Substitutions in an antibody Fv against a DinB family protein

The target was a DinB family protein from Bacteroidota, with this sequence: MKRLLLFLATGIVLSVNAVAQQPVNWTESDRAHLLAELTRSRDELTRETKGLSEKQWNFRDSSQSWSINQVIEHLSIWELLFQREISQALVGGPQPALQQKQQPDSVKLRFLLEEQPHITTEYTKPFTFSMPMGINTGENNTQWFLKMRNESLSYLLTTGEDLRAYYLKEGRGSIHQIYISIYGHTDRHLRQIRKIKANLQYPK

The starting Fv, numbered sequentially along each chain, was: VH: QVQLQESGPGLVKPSETLSLTCTVSGFSMSDYRLHWVRQAPGKGLEWLGVISGSGVTIYNTPFTSRLTISVDTSKNQFSLKLSSVTAADTAVYYCARRGDDMTFHWGQGTLVTVSS VL: EIVLTQSPDFQSVTPKEKVTITCRASQSVKSHYHWYQQKPDQSPKLLIKHATTLQSGIPSRFSGSGSGTDFTLTINSLEAEDAATYYCQQVLGVPYTFGQGTKLEIK

The two are predicted to dock like this:
Amino acid sequence: MKRLLLFLATGIVLSVNAVAQQPVNWTESDRAHLLAELTRSRDELTRETKGLSEKQWNFRDSSQSWSINQVIEHLSIWELLFQREISQALVGGPQPALQQKQQPDSVKLRFLLEEQPHITTEYTKPFTFSMPMGINTGENNTQWFLKMRNESLSYLLTTGEDLRAYYLKEGRGSIHQIYISIYGHTDRHLRQIRKIKANLQYPK
Amino acid sequence: QVQLQESGPGLVKPSETLSLTCTVSGFSMSDYRLHWVRQAPGKGLEWLGVISGSGVTIYNTPFTSRLTISVDTSKNQFSLKLSSVTAADTAVYYCARRGDDMTFHWGQGTLVTVSS
Amino acid sequence: EIVLTQSPDFQSVTPKEKVTITCRASQSVKSHYHWYQQKPDQSPKLLIKHATTLQSGIPSRFSGSGSGTDFTLTINSLEAEDAATYYCQQVLGVPYTFGQGTKLEIK
Repeated sequence: MKRLLLFLATGIVLSVNAVAQQPVNWTESDRAHLLAELTRSRDELTRETKGLSEKQWNFRDSSQSWSINQVIEHLSIWELLFQREISQALVGGPQPALQQKQQPDSVKLRFLLEEQPHITTEYTKPFTFSMPMGINTGENNTQWFLKMRNESLSYLLTTGEDLRAYYLKEGRGSIHQIYISIYGHTDRHLRQIRKIKANLQYPK
Repeated sequence: QVQLQESGPGLVKPSETLSLTCTVSGFSMSDYRLHWVRQAPGKGLEWLGVISGSGVTIYNTPFTSRLTISVDTSKNQFSLKLSSVTAADTAVYYCARRGDDMTFHWGQGTLVTVSS
Repeated sequence: EIVLTQSPDFQSVTPKEKVTITCRASQSVKSHYHWYQQKPDQSPKLLIKHATTLQSGIPSRFSGSGSGTDFTLTINSLEAEDAATYYCQQVLGVPYTFGQGTKLEIK
């Protein structure tokens, strides 16, 4: 968080300073940033879901809104889908042409944080498979989320790959930026969970 | 200017916990991965594990049940605890940082002897 | 786990002679390996990084070659101060592993 605010406060967009002999596109600082943000968002989500009663898990303020359980189910599905995107990008090998077109990390994060929580009704075809079905408990959905998140953290800790060199497709961004999507998506839904808890009808 | 220095007791009794601290300077601990490596007398080097500044760890498989690595960025320190030690754990213990060029920057090493 | 096997384990060498130490990996590590020198009671000292790049401050009599699975450290004209144990290390994947070491003695 502090490093992101510094980037925004200074207005610095990451300049491309190509070092022809030693192109270090993904640094230990980049790795450390992703490790920190994925850890933080995981821990915040765990704190928001710890000790919830069945009534708290399943509360909905209308038939058109999600319960906390449904939010966690959706997050768990997307953890797996992000891992699939990363795996597919790695299979494709490095793509220098797309690397030159990459938007700054701060731009990608800002768009994620400024979007409304996902409650757009029936119209989101690409996300139909990620719509929550409500067939599992909140505890089980949380365990699945943690399993997937911890796998991502283990990969980030140990990978030797240059995560700024791999792309799923034009416009999606590098694998580094897919990881930004992971914690940004979690943060957007954390705001949604906190809004659910702030509803006057939410069970205490 | 990168410096790492190990500290801790040089003698530990069998079955007890070996505990070491590495104090670092010349770099931001939150930005780098930090490692422990050991070397038994007259033997080769053995990698023990790694921790990030955010606390994410991986341990070498033989040590997963006995080893804990932790970090305190406010003190510029990271630590190693190895439980249930035997004479086979007698070694020089090194802390190290892995830099952007993927090489290790090593501490001085500290000998820990496990003996009654 | 990627196993690194060095050869020879031990070598007694006359000053001014050429010394060759080999390291074989159980699978390709590309160029993600390093060579270290270690003298008694000292931490490992980096000699060659990324298979072939000489570390700053290391005498030019040291060189590294190879890629993939077979690597060689060469000392072209051995000096008395080169008596030490030499290790290769791979950093492609965890667990990071080292060769068993090659001890060089003078004479």

Every structure and outcome here was computed rather than measured, with effects on binding predicted by evaluating modelled interfaces.

The first mutant, VH D100→E, ranked far worse than the starting design. The aspartate, in CDR-H3, had formed a hydrogen bond to the backbone of target E28. Glutamate offers the same charge on a side chain one carbon longer, and since hydrogen bonds are sensitive to distance and angle, that extra reach may have spoiled the fit. The mutant could not be placed reliably on the target, so there were no new contacts to check this against. The starting design remained the running best.

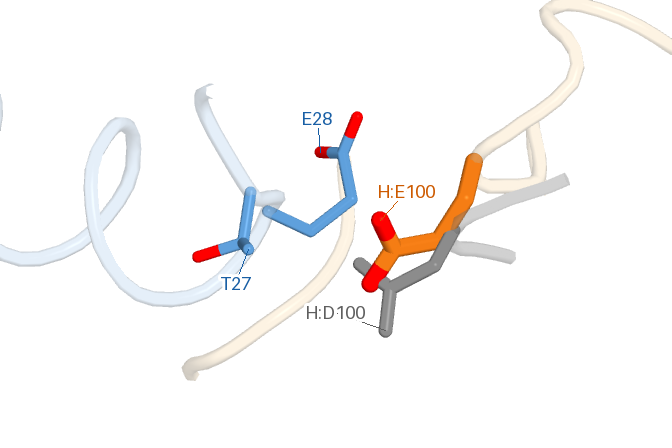
VH D100→E is shown with the old side chain in gray, the new one in orange, and target T27 and E28 in blue. The close-ups each come from a single predicted structure, whose polar contacts are dashed; only those that persist from model to model count as bonds in the text.

In CDR-L3, VL V94→G was predicted to boost binding. The valine had rested against target T158, whereas the glycine made a hydrogen bond to that threonine through its own backbone. Nearby, VL Y96 took up contact with target T158 and VH I58 let go of it. Farther off, VH D100 gained contact with target T27, and VH R98 came close to the like charge of target R31. Glycine has no side chain and unusual backbone freedom, which plausibly let the loop settle more snugly. This mutant became the running best.

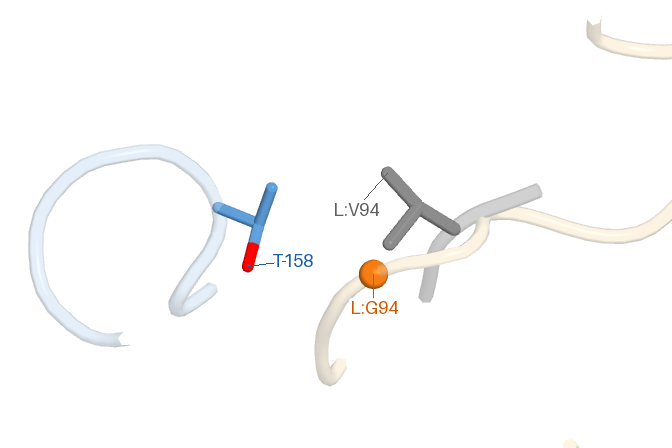
VL V94→G is shown beside target T158.

On that background, VH D100→R ranked worse. Arginine still lay against target E28, but the hydrogen bond to its backbone and the contact with target T27 were gone. In addition, VH Y32 lost touch with target E28, and VH R33 stopped packing against target L157. Taken with the glutamate result, this suggested that the site suited a short hydrogen bond acceptor better than a longer side chain of either charge. The aspartate stayed.

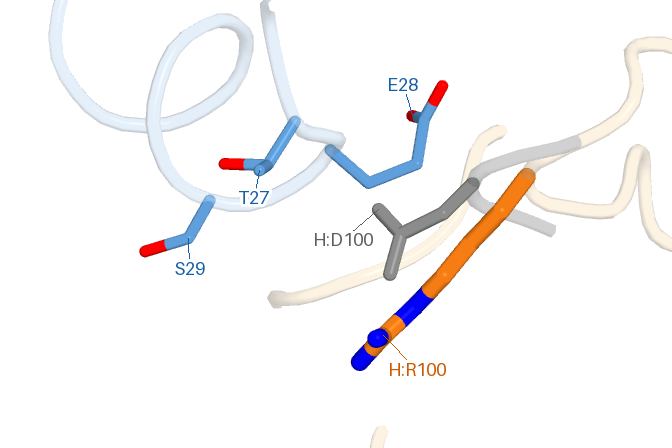
VH D100→R is shown with target T27, E28 and S29.

VH S54→R, in CDR-H2, was expected to give a weaker binder than the running best. Serine and arginine both touched target A36, on a helix, so the larger residue found no new partner, while VH V56 lost its hydrophobic contact with target L153. An alanine offers nothing to a positive charge, and making room for the arginine may have displaced the loop. The substitution was not kept.

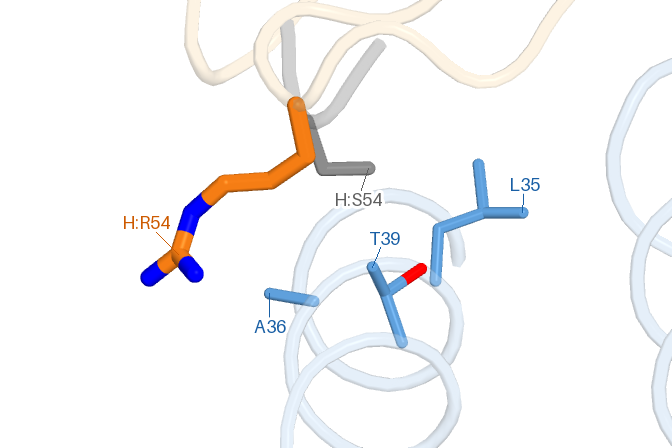
VH S54→R appears alongside target L35, A36 and T39.

The next mutant, VL G94→E, was predicted to diminish binding sharply. The glycine backbone had been hydrogen bonded to target T158, but with glutamate no trustworthy arrangement of the complex emerged. A reasonable inference was that a position where even valine ranked below glycine had little room for a long, charged side chain. The running best kept its glycine.

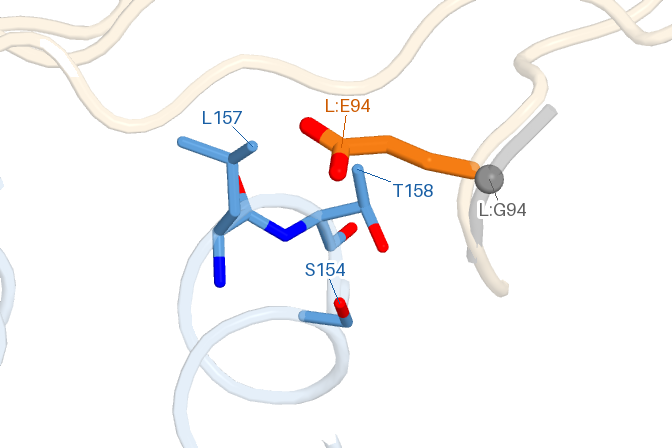
VL G94→E is laid onto the earlier design's pose, with target S154, L157 and T158.

Back in CDR-H2, VH V50→Y ranked far worse. Valine had sat against target L157, a natural pairing of two aliphatic side chains. The much larger tyrosine ring may not have fitted there, although the mutant's position on the target was too uncertain to show this. Valine was retained.

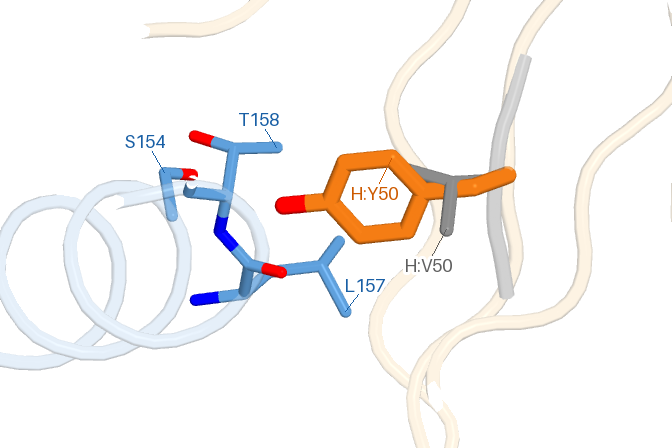
VH V50→Y is superimposed on the earlier design's pose, with target S154, L157 and T158.

With VH S52→Y, in the same loop, the Fv was expected to be a much weaker binder. The serine had only grazed target L35 and L157, which might look like an opening for a large hydrophobic group. Light contact need not mean spare room, however. The tyrosine mutant yielded no dependable bound structure, leaving crowding as a plausible but unconfirmed cause, and the running best was unchanged.

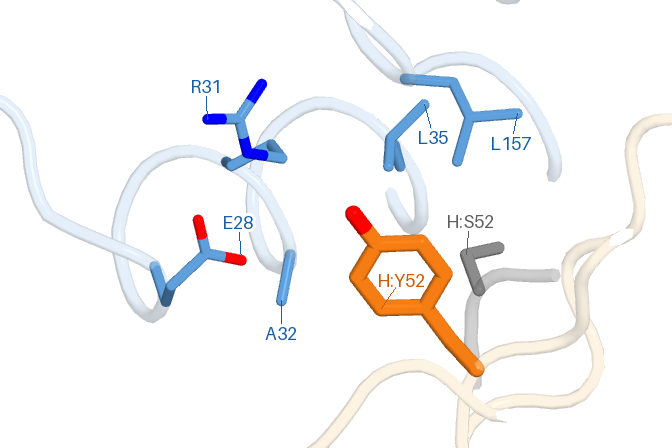
VH S52→Y is shown among target E28, R31, A32, L35 and L157.

VH I58→F, also in CDR-H2, ranked better. Isoleucine had touched target S154 and L157, whereas phenylalanine leaned on target T158, at the end of that helix. The substitution both added a flat ring and removed a side chain that branches right next to the backbone, and either could have eased the fit. This mutant became the running best, carrying VH I58→F/VL V94→G.

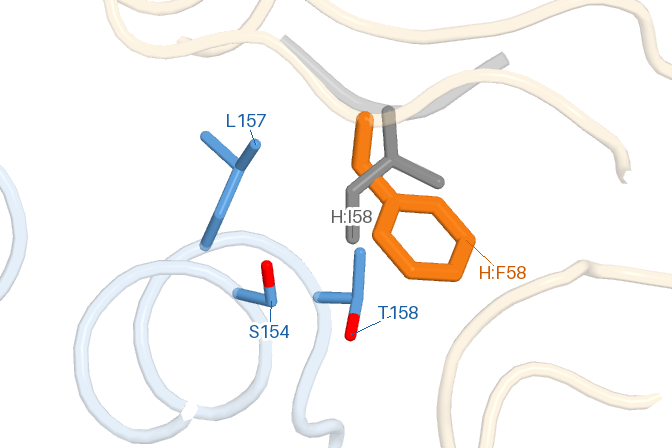
VH I58→F is shown with target S154, L157 and T158.

Against this new running best, VH S52→L was predicted to diminish binding greatly. Where serine had made only glancing contact, leucine did pack against target A32 and L35. Around it, though, VH Y32 lost target E28, VH S54 lost target A36, and VH V56 lost target L35. The leucine seemed to act as a wedge, making its own contacts at its neighbours' expense. Like the tyrosine result, this pointed to a size limit, and serine stayed.

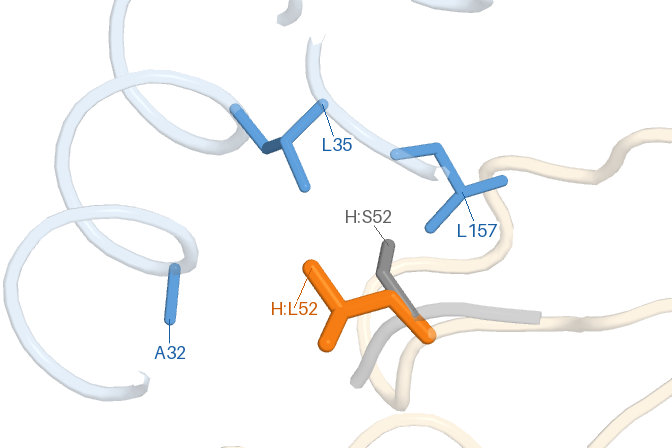
VH S52→L appears with target A32, L35 and L157.

The mutant VH S54→L ranked worse. Leucine touched target A36 as serine had, but VH V56 came away from target L35 and L153, and VH D100 from target T27. A charged and a hydrophobic replacement had now both cost VH V56 some of its packing, so bulk was the likelier shared problem. This serine was kept too.

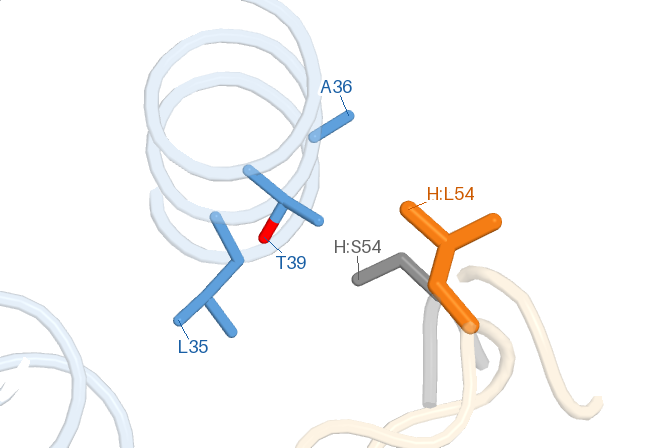
VH S54→L is shown beside target L35, A36 and T39.

In CDR-H1, VH S30→N left predicted binding about the same. Both side chains merely brushed target A32. Exchanging one small polar residue for another at the rim of the interface apparently mattered little, and the substitution was not carried forward.

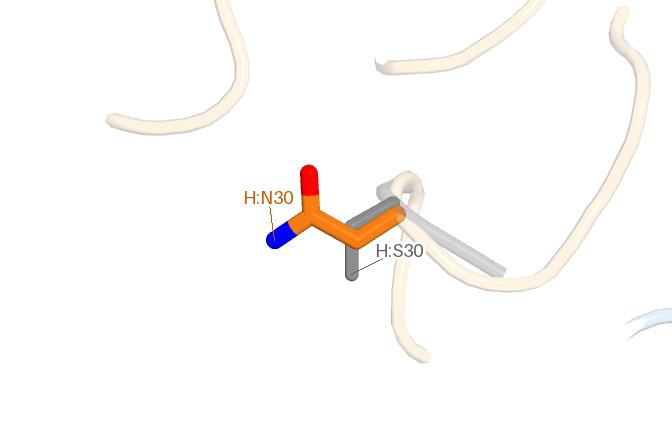
VH S30→N is shown with no target residue near enough to be drawn.

VH F58→S ranked about level with the running best. The ring's packing against target T158 disappeared, and serine only skimmed target S154 and L157. The contacts did not explain why that loss cost so little. The result suggested that the earlier gain owed more to removing isoleucine than to adding a ring. Phenylalanine remained in place.

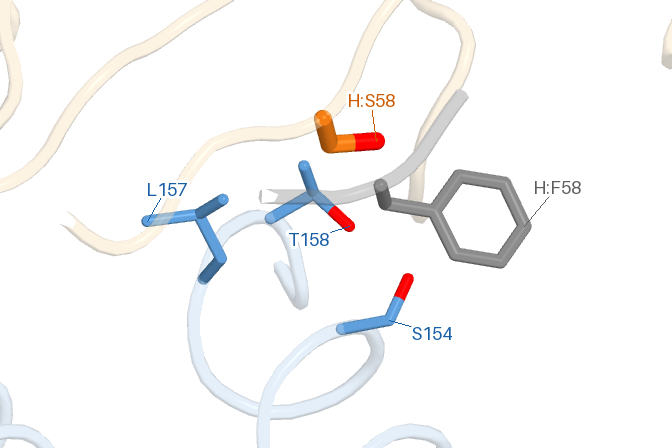
VH F58→S is shown with target S154, L157 and T158.

At the same position, VH F58→H was expected to bind about as well as the running best. Histidine preserved the packing against target T158 and added a hydrogen bond to target S154. Such a bond may bring little when it replaces bonds to water. With phenylalanine, serine and histidine ranking alike, the position looked tolerant, and the running best stood.

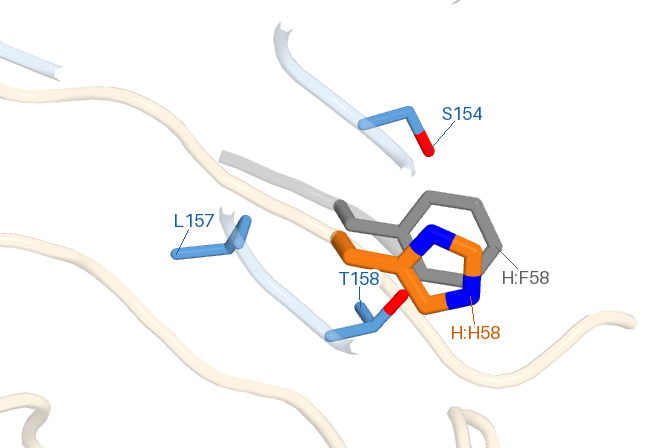
VH F58→H appears alongside target S154, L157 and T158.

VL G94→E, now made in the presence of VH F58, again ranked far worse. This time there were contacts to compare. Glycine touched target T158 only lightly in this model of the running best, and glutamate packed against it. However, VL Y96 lost its own contact with that threonine, and VL H32 lost its hydrogen bond to target E161. The added side chain probably pushed neighbouring parts of VL out of position, so glycine was retained.

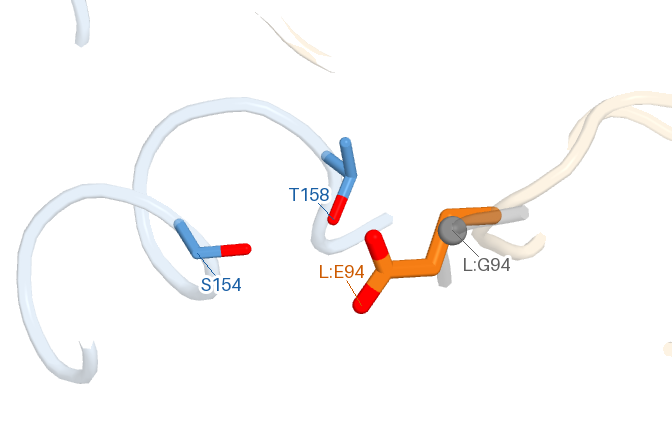
VL G94→E is shown with target S154 and T158.

In CDR-H1, VH R33→S was predicted to boost binding. The arginine had looked useful, forming a salt bridge with target E28 and packing against target R31 and L157, but it also held a positive charge close to that of target R31. Serine scarcely reached target E28 and L157, and VH R98 gained packing against target E28 and R31. The two VH arginines may have been competing for one patch, in which case removing one relieved both crowding and repulsion. This mutant became the running best.

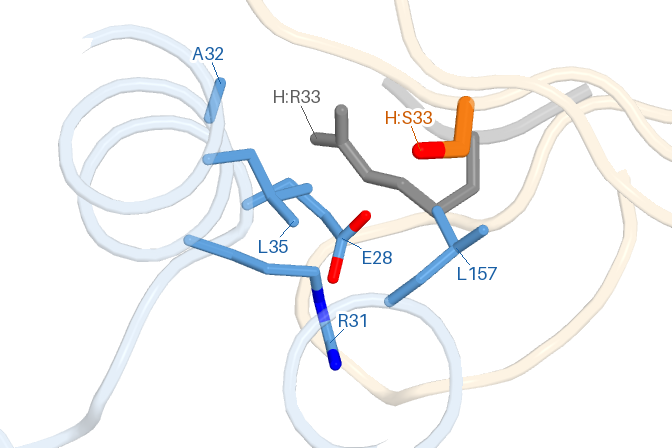
VH R33→S is shown among target E28, R31, A32, L35 and L157.

The best design overall carried VH R33→S/VH I58→F/VL V94→G. It ranked far better than the starting design, and its interface was predicted with confidence.

Its sequence was: VH: QVQLQESGPGLVKPSETLSLTCTVSGFSMSDYSLHWVRQAPGKGLEWLGVISGSGVTFYNTPFTSRLTISVDTSKNQFSLKLSSVTAADTAVYYCARRGDDMTFHWGQGTLVTVSS VL: EIVLTQSPDFQSVTPKEKVTITCRASQSVKSHYHWYQQKPDQSPKLLIKHATTLQSGIPSRFSGSGSGTDFTLTINSLEAEDAATYYCQQVLGGPYTFGQGTKLEIK

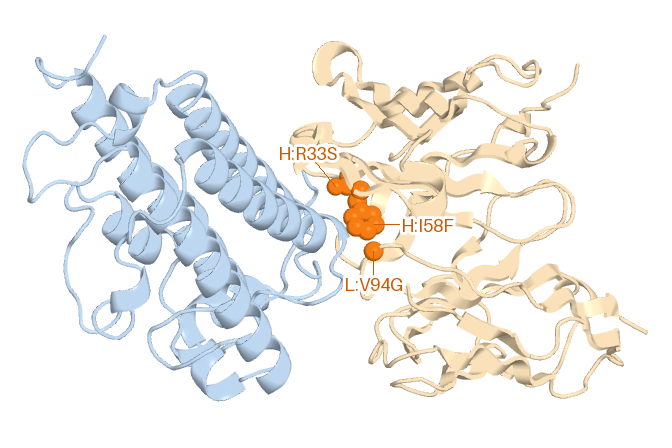
The whole final complex is shown with the target in pale blue, the binder in pale orange, and the side chains that differ from the start as orange spheres.

So what did this target want from a binder? Around target E28 and R31, the predictions favored a single arginine, VH R98, with a small neutral residue at VH position 33. In the final model, VH R98 formed a salt bridge with target E28 and a hydrogen bond to the backbone of target L157, although it remained near the like charge of target R31. VH Y32 packed against target E28, and the short carboxylate of VH D100 engaged that residue's backbone.

At the hydrophobic patch of target L35, L153 and L157, the favored design used compact aliphatic side chains, VH V50 and V56, with small serines at VH positions 52 and 54. VH position 58 accepted phenylalanine, histidine or serine about equally, with isoleucine ranking below phenylalanine. At target T158, the predictions favored glycine at VL position 94, with VL Y96 alongside. The target loop that followed was held by residues that were never varied: the backbones of VL V91 and L92 bonded to target G160, VH M102 rested against it, and VL K30 and H32 met target E161 with a salt bridge and a hydrogen bond, respectively.

The things to avoid, by these predictions, were bulk at VH positions 50, 52 and 54, a longer charged side chain at VH position 100, valine or glutamate at VL position 94, and a second arginine beside target R31. At several of these sites, the favored side chain was a small one that left its neighbours room to make their contacts.